Designing a minibinder against a fish S100-type protein

A phenylalanine near the end of the target chain is the landmark of this site, where side chains from two helices of the starting binder gather around its ring. The target is an S100/CaBP-9k-type calcium binding subdomain domain-containing protein from Acanthomorphata, and the binder is a helical miniprotein of 88 residues. Every structure and outcome here is predicted by a model rather than measured, so real binding may differ.

Target sequence: MTMTDLETSMATIIAVFQKYSEREGDKHKLKKSELKDLLHDELPDLMAHVKDQAALDSLMESLDSDGDAECDFQEFMTFISMVTVCCHEFFEHEDE

Starting binder: NERRRKKLIKLRIILRVIIALQKAEENGGEDIVEFLVRALKRLIRRMYEEGISDLKEILEIAKEVIKEIMGDSEDAEEIIRELRRALQ

Predicted complex (target, then binder):
Amino acid sequence: MTMTDLETSMATIIAVFQKYSEREGDKHKLKKSELKDLLHDELPDLMAHVKDQAALDSLMESLDSDGDAECDFQEFMTFISMVTVCCHEFFEHEDE
Amino acid sequence: NERRRKKLIKLRIILRVIIALQKAEENGGEDIVEFLVRALKRLIRRMYEEGISDLKEILEIAKEVIKEIMGDSEDAEEIIRELRRALQ
Repeated sequence: MTMTDLETSMATIIAVFQKYSEREGDKHKLKKSELKDLLHDELPDLMAHVKDQAALDSLMESLDSDGDAECDFQEFMTFISMVTVCCHEFFEHEDE
Repeated sequence: NERRRKKLIKLRIILRVIIALQKAEENGGEDIVEFLVRALKRLIRRMYEEGISDLKEILEIAKEVIKEIMGDSEDAEEIIRELRRALQ
């Protein structure tokens, strides 16, 4: 039985998170450096407009709801949801 | 949790600014000021209508984000000015 496109997409999101979180430290969370690498390597178009360290720090601080400088999977999924919704709104509704 | 709510408001605005800048560049140099004012005005109204926060607080967070991402550029100042005017 093959996975649907949606199931594949969800599995890929989990795999991408794990690819970076398993590098060092708590393998179930992204530390600041791992999150930075993930954003630059996996979301280059988004990151093209984060032009300096202050903008990057602001983005990363907003992702870190606990203030512990690490991003768990739930926080990561909240971010993915927000990006996806924002992109969807620009494609379907914002041009009108 | 008030701190978490405020961070989520800021994150939504950060993403809207970043993605709007990306879309403006994809469209061959579309007027960045008009494009961002329109995109941010719609988001800010939606957040206010959702009851997440009052309009004044959302505008102050938006001002902070615009300066952090776009700097103290002439475009950033015009966007902030137009948002305040449009949402009063």

The binder's first helix lies along a nonpolar surface that includes the target's Leu46, Leu59, Leu63, Phe79, Met82, Val83 and that landmark, Phe90. Polar target residues such as His49, Ser58 and Glu89 line the edges. Each step makes a substitution in the working design, meaning the best one so far, and is judged against it.

The first step is R16K. Arg16, on the binder's first helix, rests against the target's Cys86 and Phe90 and forms a salt bridge with Glu89. The modelled interface improves, and Lys16 joins the working design. Lysine keeps the same partners, so the contacts alone do not explain the gain. Its slimmer tip may simply fit more easily while still supplying a positive charge.

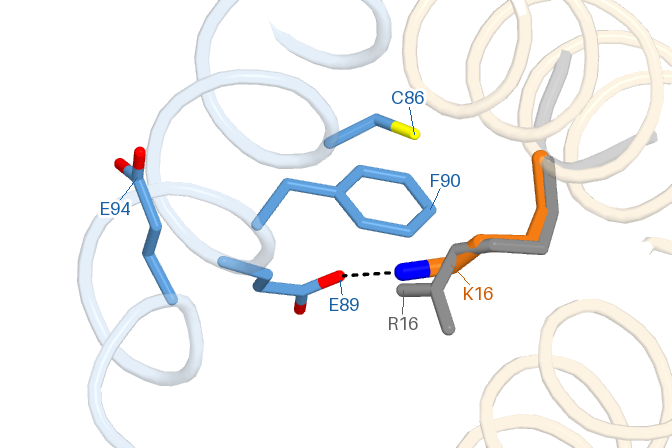
R16K, with the old side chain in gray, the new one in orange, and the target's Cys86, Glu89, Phe90 and Glu94 in blue. The close-ups each come from a single predicted structure, whose polar contacts are dashed; some don't hold up in repeat predictions, and the text doesn't count them.

One turn along the helix, I19L changes an isoleucine nestled among the target's Leu46, Val83, Cys86, Cys87 and Phe90. The modelled interface deteriorates sharply, so Ile19 stays. The variant cannot be placed on the target with confidence, which leaves no new contacts to read. Leucine has the same volume as isoleucine but branches one carbon farther from the backbone, suggesting that this pocket is sensitive to shape.

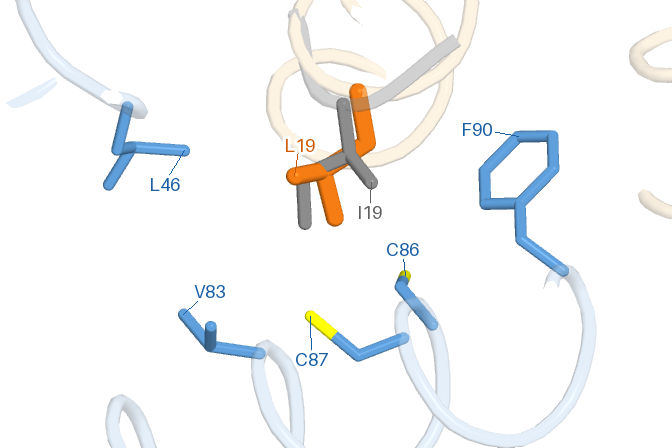
I19L among the target's Leu46, Val83, Cys86, Cys87 and Phe90.

I18L makes the same exchange next door, where the binder's Ile18 touches the target's Leu46 and Val50. Here the modelled interface improves, and the substitution is carried forward. Leu18 retains both contacts and also reaches the target's His49, probably because its bulk sits farther out from the helix. The same chemical change can thus have opposite effects at adjacent positions.

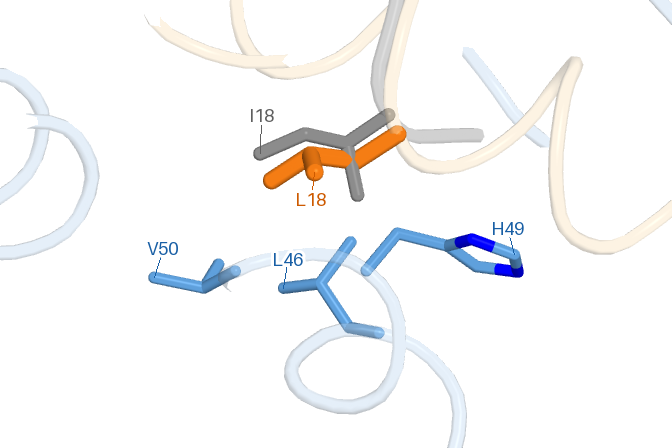
I18L beside the target's Leu46, His49 and Val50.

On the binder's third helix, I69F replaces an isoleucine that only grazes the target's His49. The result is a large deterioration of the modelled interface, and Ile69 is retained. No reliable arrangement of the complex emerges. With so little direct contact to lose, one possibility is that the larger ring disturbs the packing of the binder's own helices.

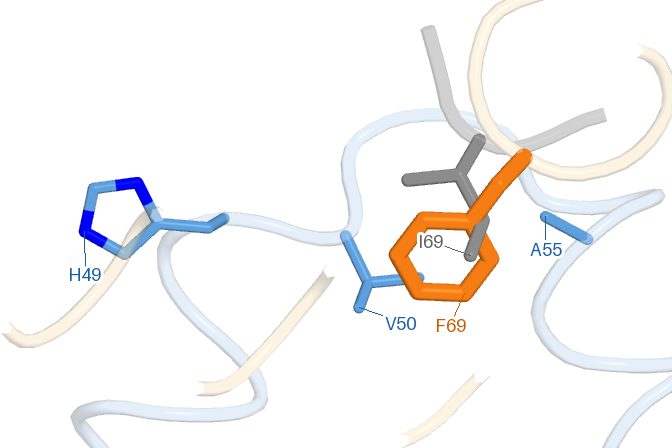
I69F with the target's His49, Val50 and Ala55.

E25S alters a glutamate toward the end of the binder's first helix that leans on the target's His49 and hydrogen-bonds to it. The modelled interface deteriorates badly, and the working design keeps Glu25. The variant's position on the target is uncertain, but serine is uncharged and much shorter, so it plausibly cannot hold the histidine from the same distance.

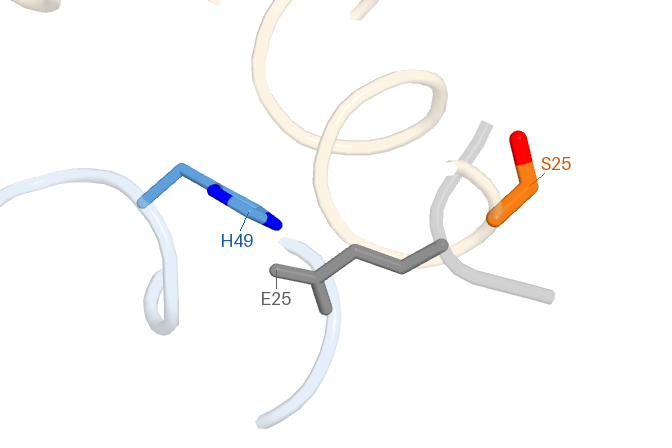
E25S, overlaid on the earlier design's pose, with the target's His49.

L15V concerns the middle of the first helix, where the binder's Leu15 now meets the target's Leu46, Phe79, Met82 and Val83. The modelled interface improves greatly, and Val15 is adopted. Valine still touches Phe79, Met82 and Val83 but gives up Leu46. A likely reading is that leucine is a little too bulky here and that valine lets the helix settle more comfortably. Touching more residues need not mean fitting better.

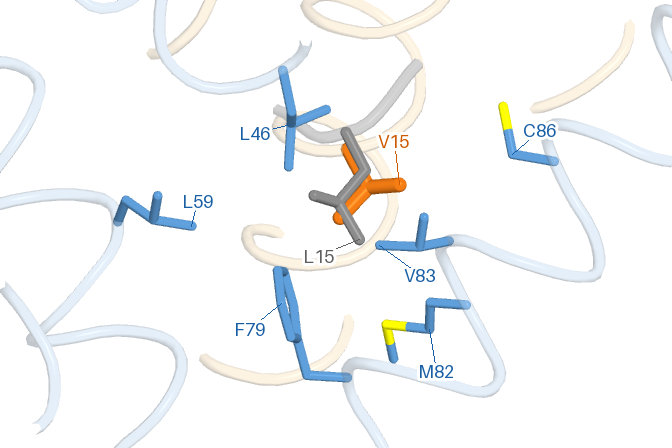
L15V among the target's Leu46, Leu59, Phe79, Met82, Val83 and Cys86.

I19V applies valine to the binder's Ile19, still surrounded by the target's Leu46, Val83, Cys86, Cys87 and Phe90. The modelled interface deteriorates steeply, leaving no trustworthy placement, and the substitution is dropped. Valine preserves the branching of isoleucine but lacks one carbon, whereas leucine preserves the volume but moves the branch. Together they suggest that this pocket needs both the reach and the shape of isoleucine.

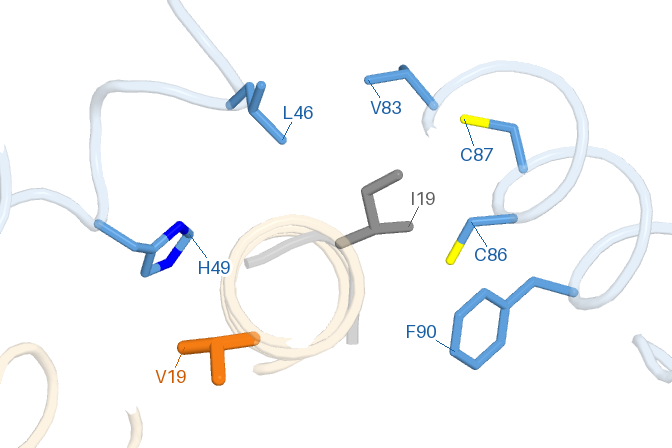
I19V, overlaid on the earlier design's pose, with the target's Leu46, Val83, Cys86, Cys87 and Phe90.

Nearer the start of the helix, L11V changes a leucine that lies against the target's Ser62, Leu63, Phe79 and Met82. A severe deterioration of the modelled interface follows, so Leu11 remains. The prediction is too uncertain to show new contacts, though valine may be too short to span this patch.

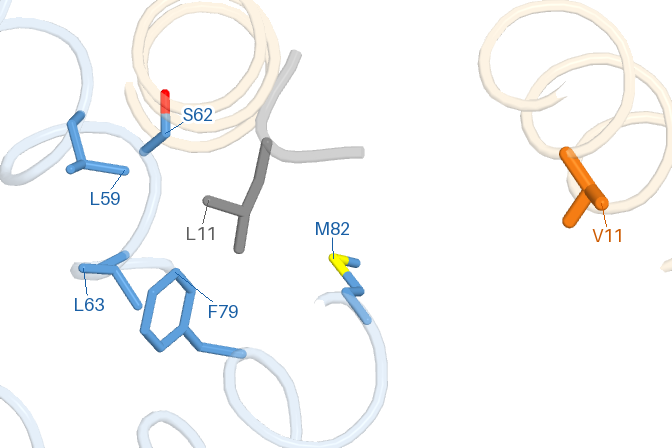
L11V, overlaid on the earlier design's pose, with the target's Leu59, Ser62, Leu63, Phe79 and Met82.

L21D puts an acidic group in place of the binder's Leu21, which rests on the target's His49. The modelled interface deteriorates markedly, and leucine is kept. Asp21 both touches His49 and hydrogen-bonds to it. The binder's Gln22 and Glu25 also gain packing against that histidine, and its Ile14 meets the target's Ser58. These additions do not account for the result. Perhaps the cost of partly burying a charge near Glu25, or aspartate's poor fit to a helix, outweighs the new bond.

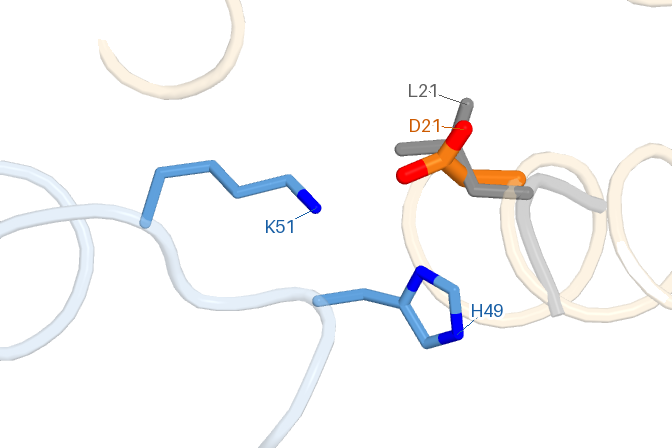
L21D beside the target's His49 and Lys51.

On the second helix, F35Y adds a hydroxyl to the binder's Phe35, whose ring meets the target's Phe90. The modelled interface deteriorates heavily, and the substitution is set aside. With no dependable structure for the variant, the cause is a guess: the hydroxyl may find neither room nor a hydrogen-bond partner in these nonpolar surroundings.

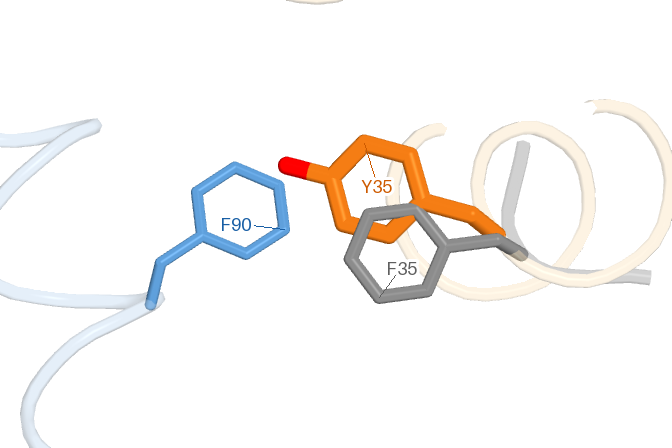
F35Y, overlaid on the earlier design's pose, with the target's Phe90.

L18F returns to the binder's Leu18, in contact with the target's Leu46, His49 and Val50. The modelled interface deteriorates by a wide margin, so Leu18 stays. The model cannot settle on where this variant sits. Since isoleucine is accommodated here and leucine does better, the site seems to suit a medium aliphatic side chain more than a broad, rigid ring.

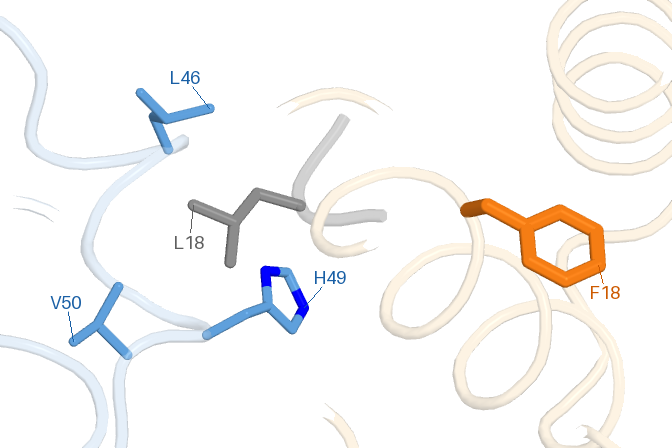
L18F, overlaid on the earlier design's pose, with the target's Leu46, His49 and Val50.

L11F tries the same ring at the binder's Leu11, against the target's Ser62, Leu63, Phe79 and Met82. Again the modelled interface deteriorates strongly, the placement is unreliable, and leucine is retained. Both a smaller and a larger nonpolar residue fare poorly here, which suggests that size and shape matter beyond hydrophobicity alone.

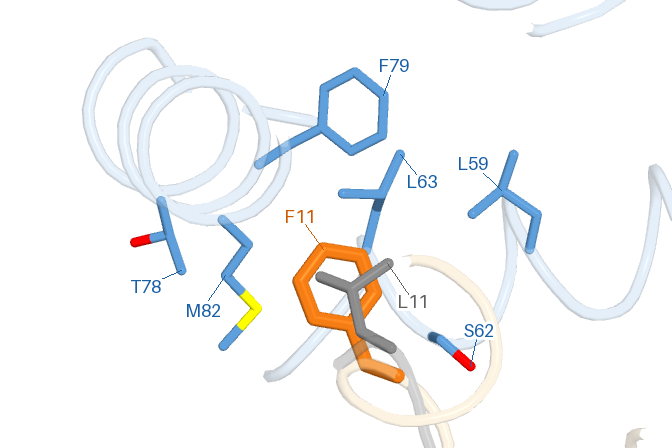
L11F among the target's Leu59, Ser62, Leu63, Thr78, Phe79 and Met82.

Q22N shortens the binder's Gln22, a first-helix residue lying against the target's Asp45. The modelled interface is essentially unchanged in quality, and the working design keeps glutamine. Asn22 hydrogen-bonds to the backbone of Asp45 and to the target's His49, while the binder's Val15 loses touch with the target's Met82. The polar gains at the edge may be offset by looser packing in the middle.

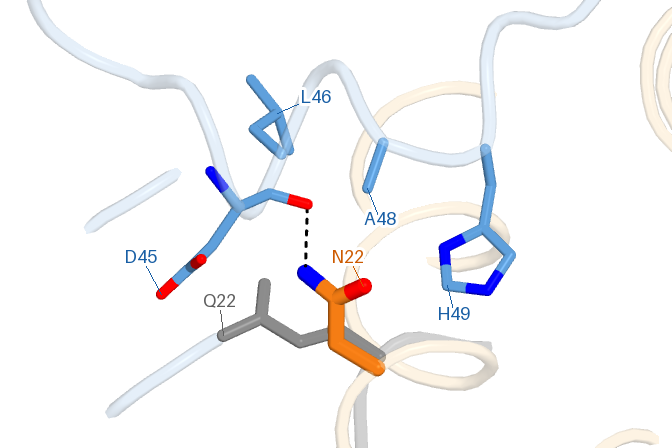
Q22N beside the target's Asp45, Leu46, Ala48 and His49.

F35D exchanges the binder's Phe35, the aromatic partner of the target's Phe90, for a small acid. The modelled interface deteriorates drastically, and Phe35 stays. Asp35 makes no lasting contact with the target. In addition, the binder's Lys16 parts from Phe90, and its Ile19 from the target's Cys87. Taken with the tyrosine result, this suggests that a wholly nonpolar ring at position 35 supports the cluster around Phe90.

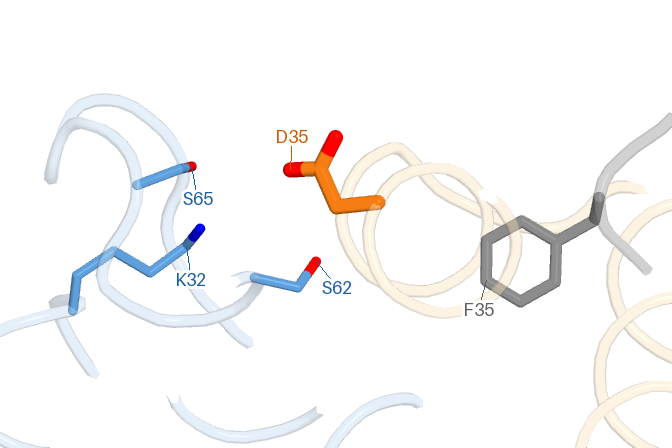
F35D, with the old binder overlaid on the new pose and the target's Lys32, Ser62 and Ser65 drawn.

E68P changes a glutamate on the binder's third helix that hydrogen-bonds to the target's Ser58. The modelled interface deteriorates, and Glu68 is kept. Pro68 instead touches the target's Ala54 and Ala55. The binder's Lys7 and Lys10 gain salt bridges to the target's Glu61, and Lys10 trades its own bond to Ser58 for contact with Ser62. The binder's Ile19 also loses the target's Val83. Proline cannot donate a backbone hydrogen bond, so it may distort the helix and shift the binder in a way the new salt bridges do not repay.

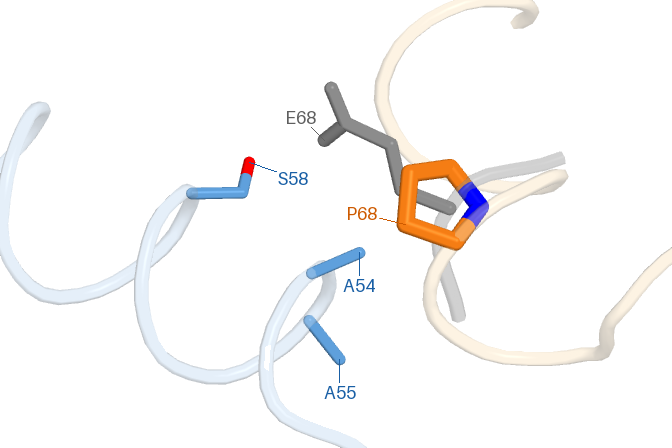
E68P beside the target's Ala54, Ala55 and Ser58.

R3S replaces the binder's Arg3, which sits at the start of the first helix and has no consistent partner on the target. The modelled interface holds steady, and the substitution is not taken up. Ser3 finds no partner either, as might be expected for a position outside the contact surface.

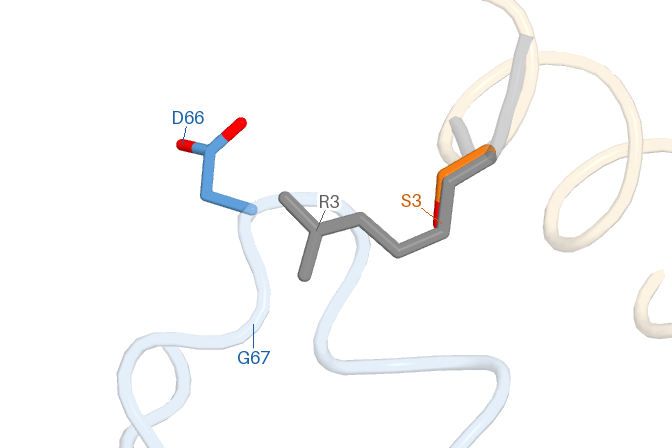
R3S with the target's Asp66 and Gly67.

R42M alters the binder's Arg42, on the second helix, which forms a salt bridge with the target's terminal Glu96. The modelled interface comes out about level, so arginine remains. Met42 only brushes the target's His93, while the binder's Lys23 gains a salt bridge to the target's Glu94. One charge pair may compensate for the other, or such pairs at the end of the chain may contribute little.

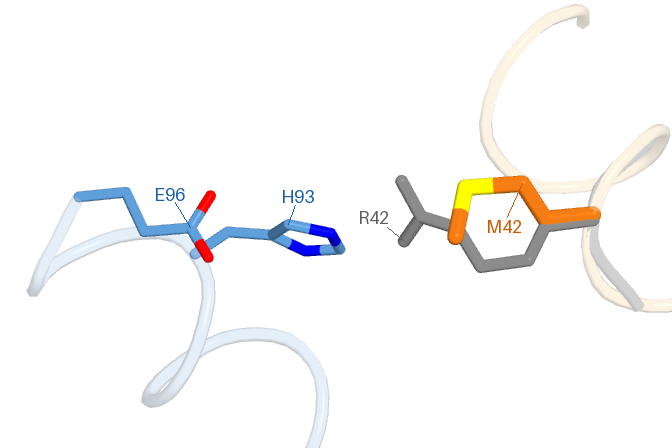
R42M beside the target's His93 and Glu96.

The best design overall is R16K+I18L+L15V. Its modelled interface is greatly improved over that of the starting binder and is predicted with confidence.

Final binder: NERRRKKLIKLRIIVKVLIALQKAEENGGEDIVEFLVRALKRLIRRMYEEGISDLKEILEIAKEVIKEIMGDSEDAEEIIRELRRALQ

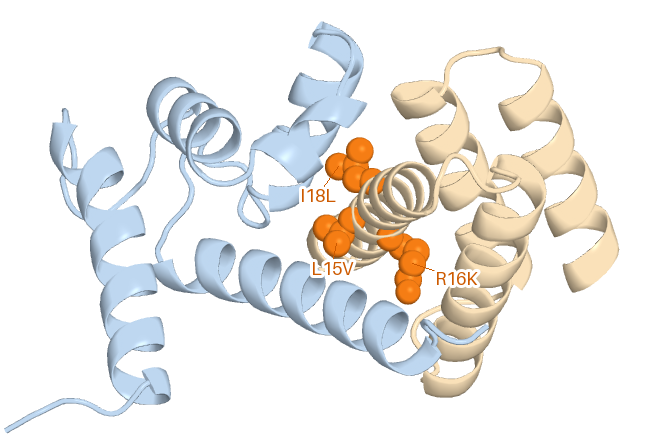
The whole final complex, with the target in pale blue, the binder in pale orange, and the side chains changed by R16K+I18L+L15V as orange spheres.

Against this target, the predictions favor a helix bearing closely fitted aliphatic side chains. The binder's position 11 suits leucine against the target's Leu63, Phe79 and Met82, and position 15 suits the smaller valine against Phe79, Met82 and Val83. Position 18 prefers leucine beside the target's Leu46, His49 and Val50, and position 19 calls for isoleucine between Leu46 and Phe90. Around the target's Phe90, the binder does best with phenylalanine at 35 and with lysine at 16, which also pairs with the target's Glu89. At the target's His49, the favored partners are a nonpolar leucine at 21 and a long, hydrogen-bonding glutamate at 25.

Binder positions 3, 22 and 42 appear more forgiving, at least of the substitutions tried. The predictions argue against aromatic rings at 11, 18 and 69, shorter side chains at 11, 19 and 25, leucine at 19, aspartate at 21 or 35, tyrosine at 35, and proline at 68. On the whole, they reward a well-matched shape on the nonpolar surface more than extra polar contacts around its edge.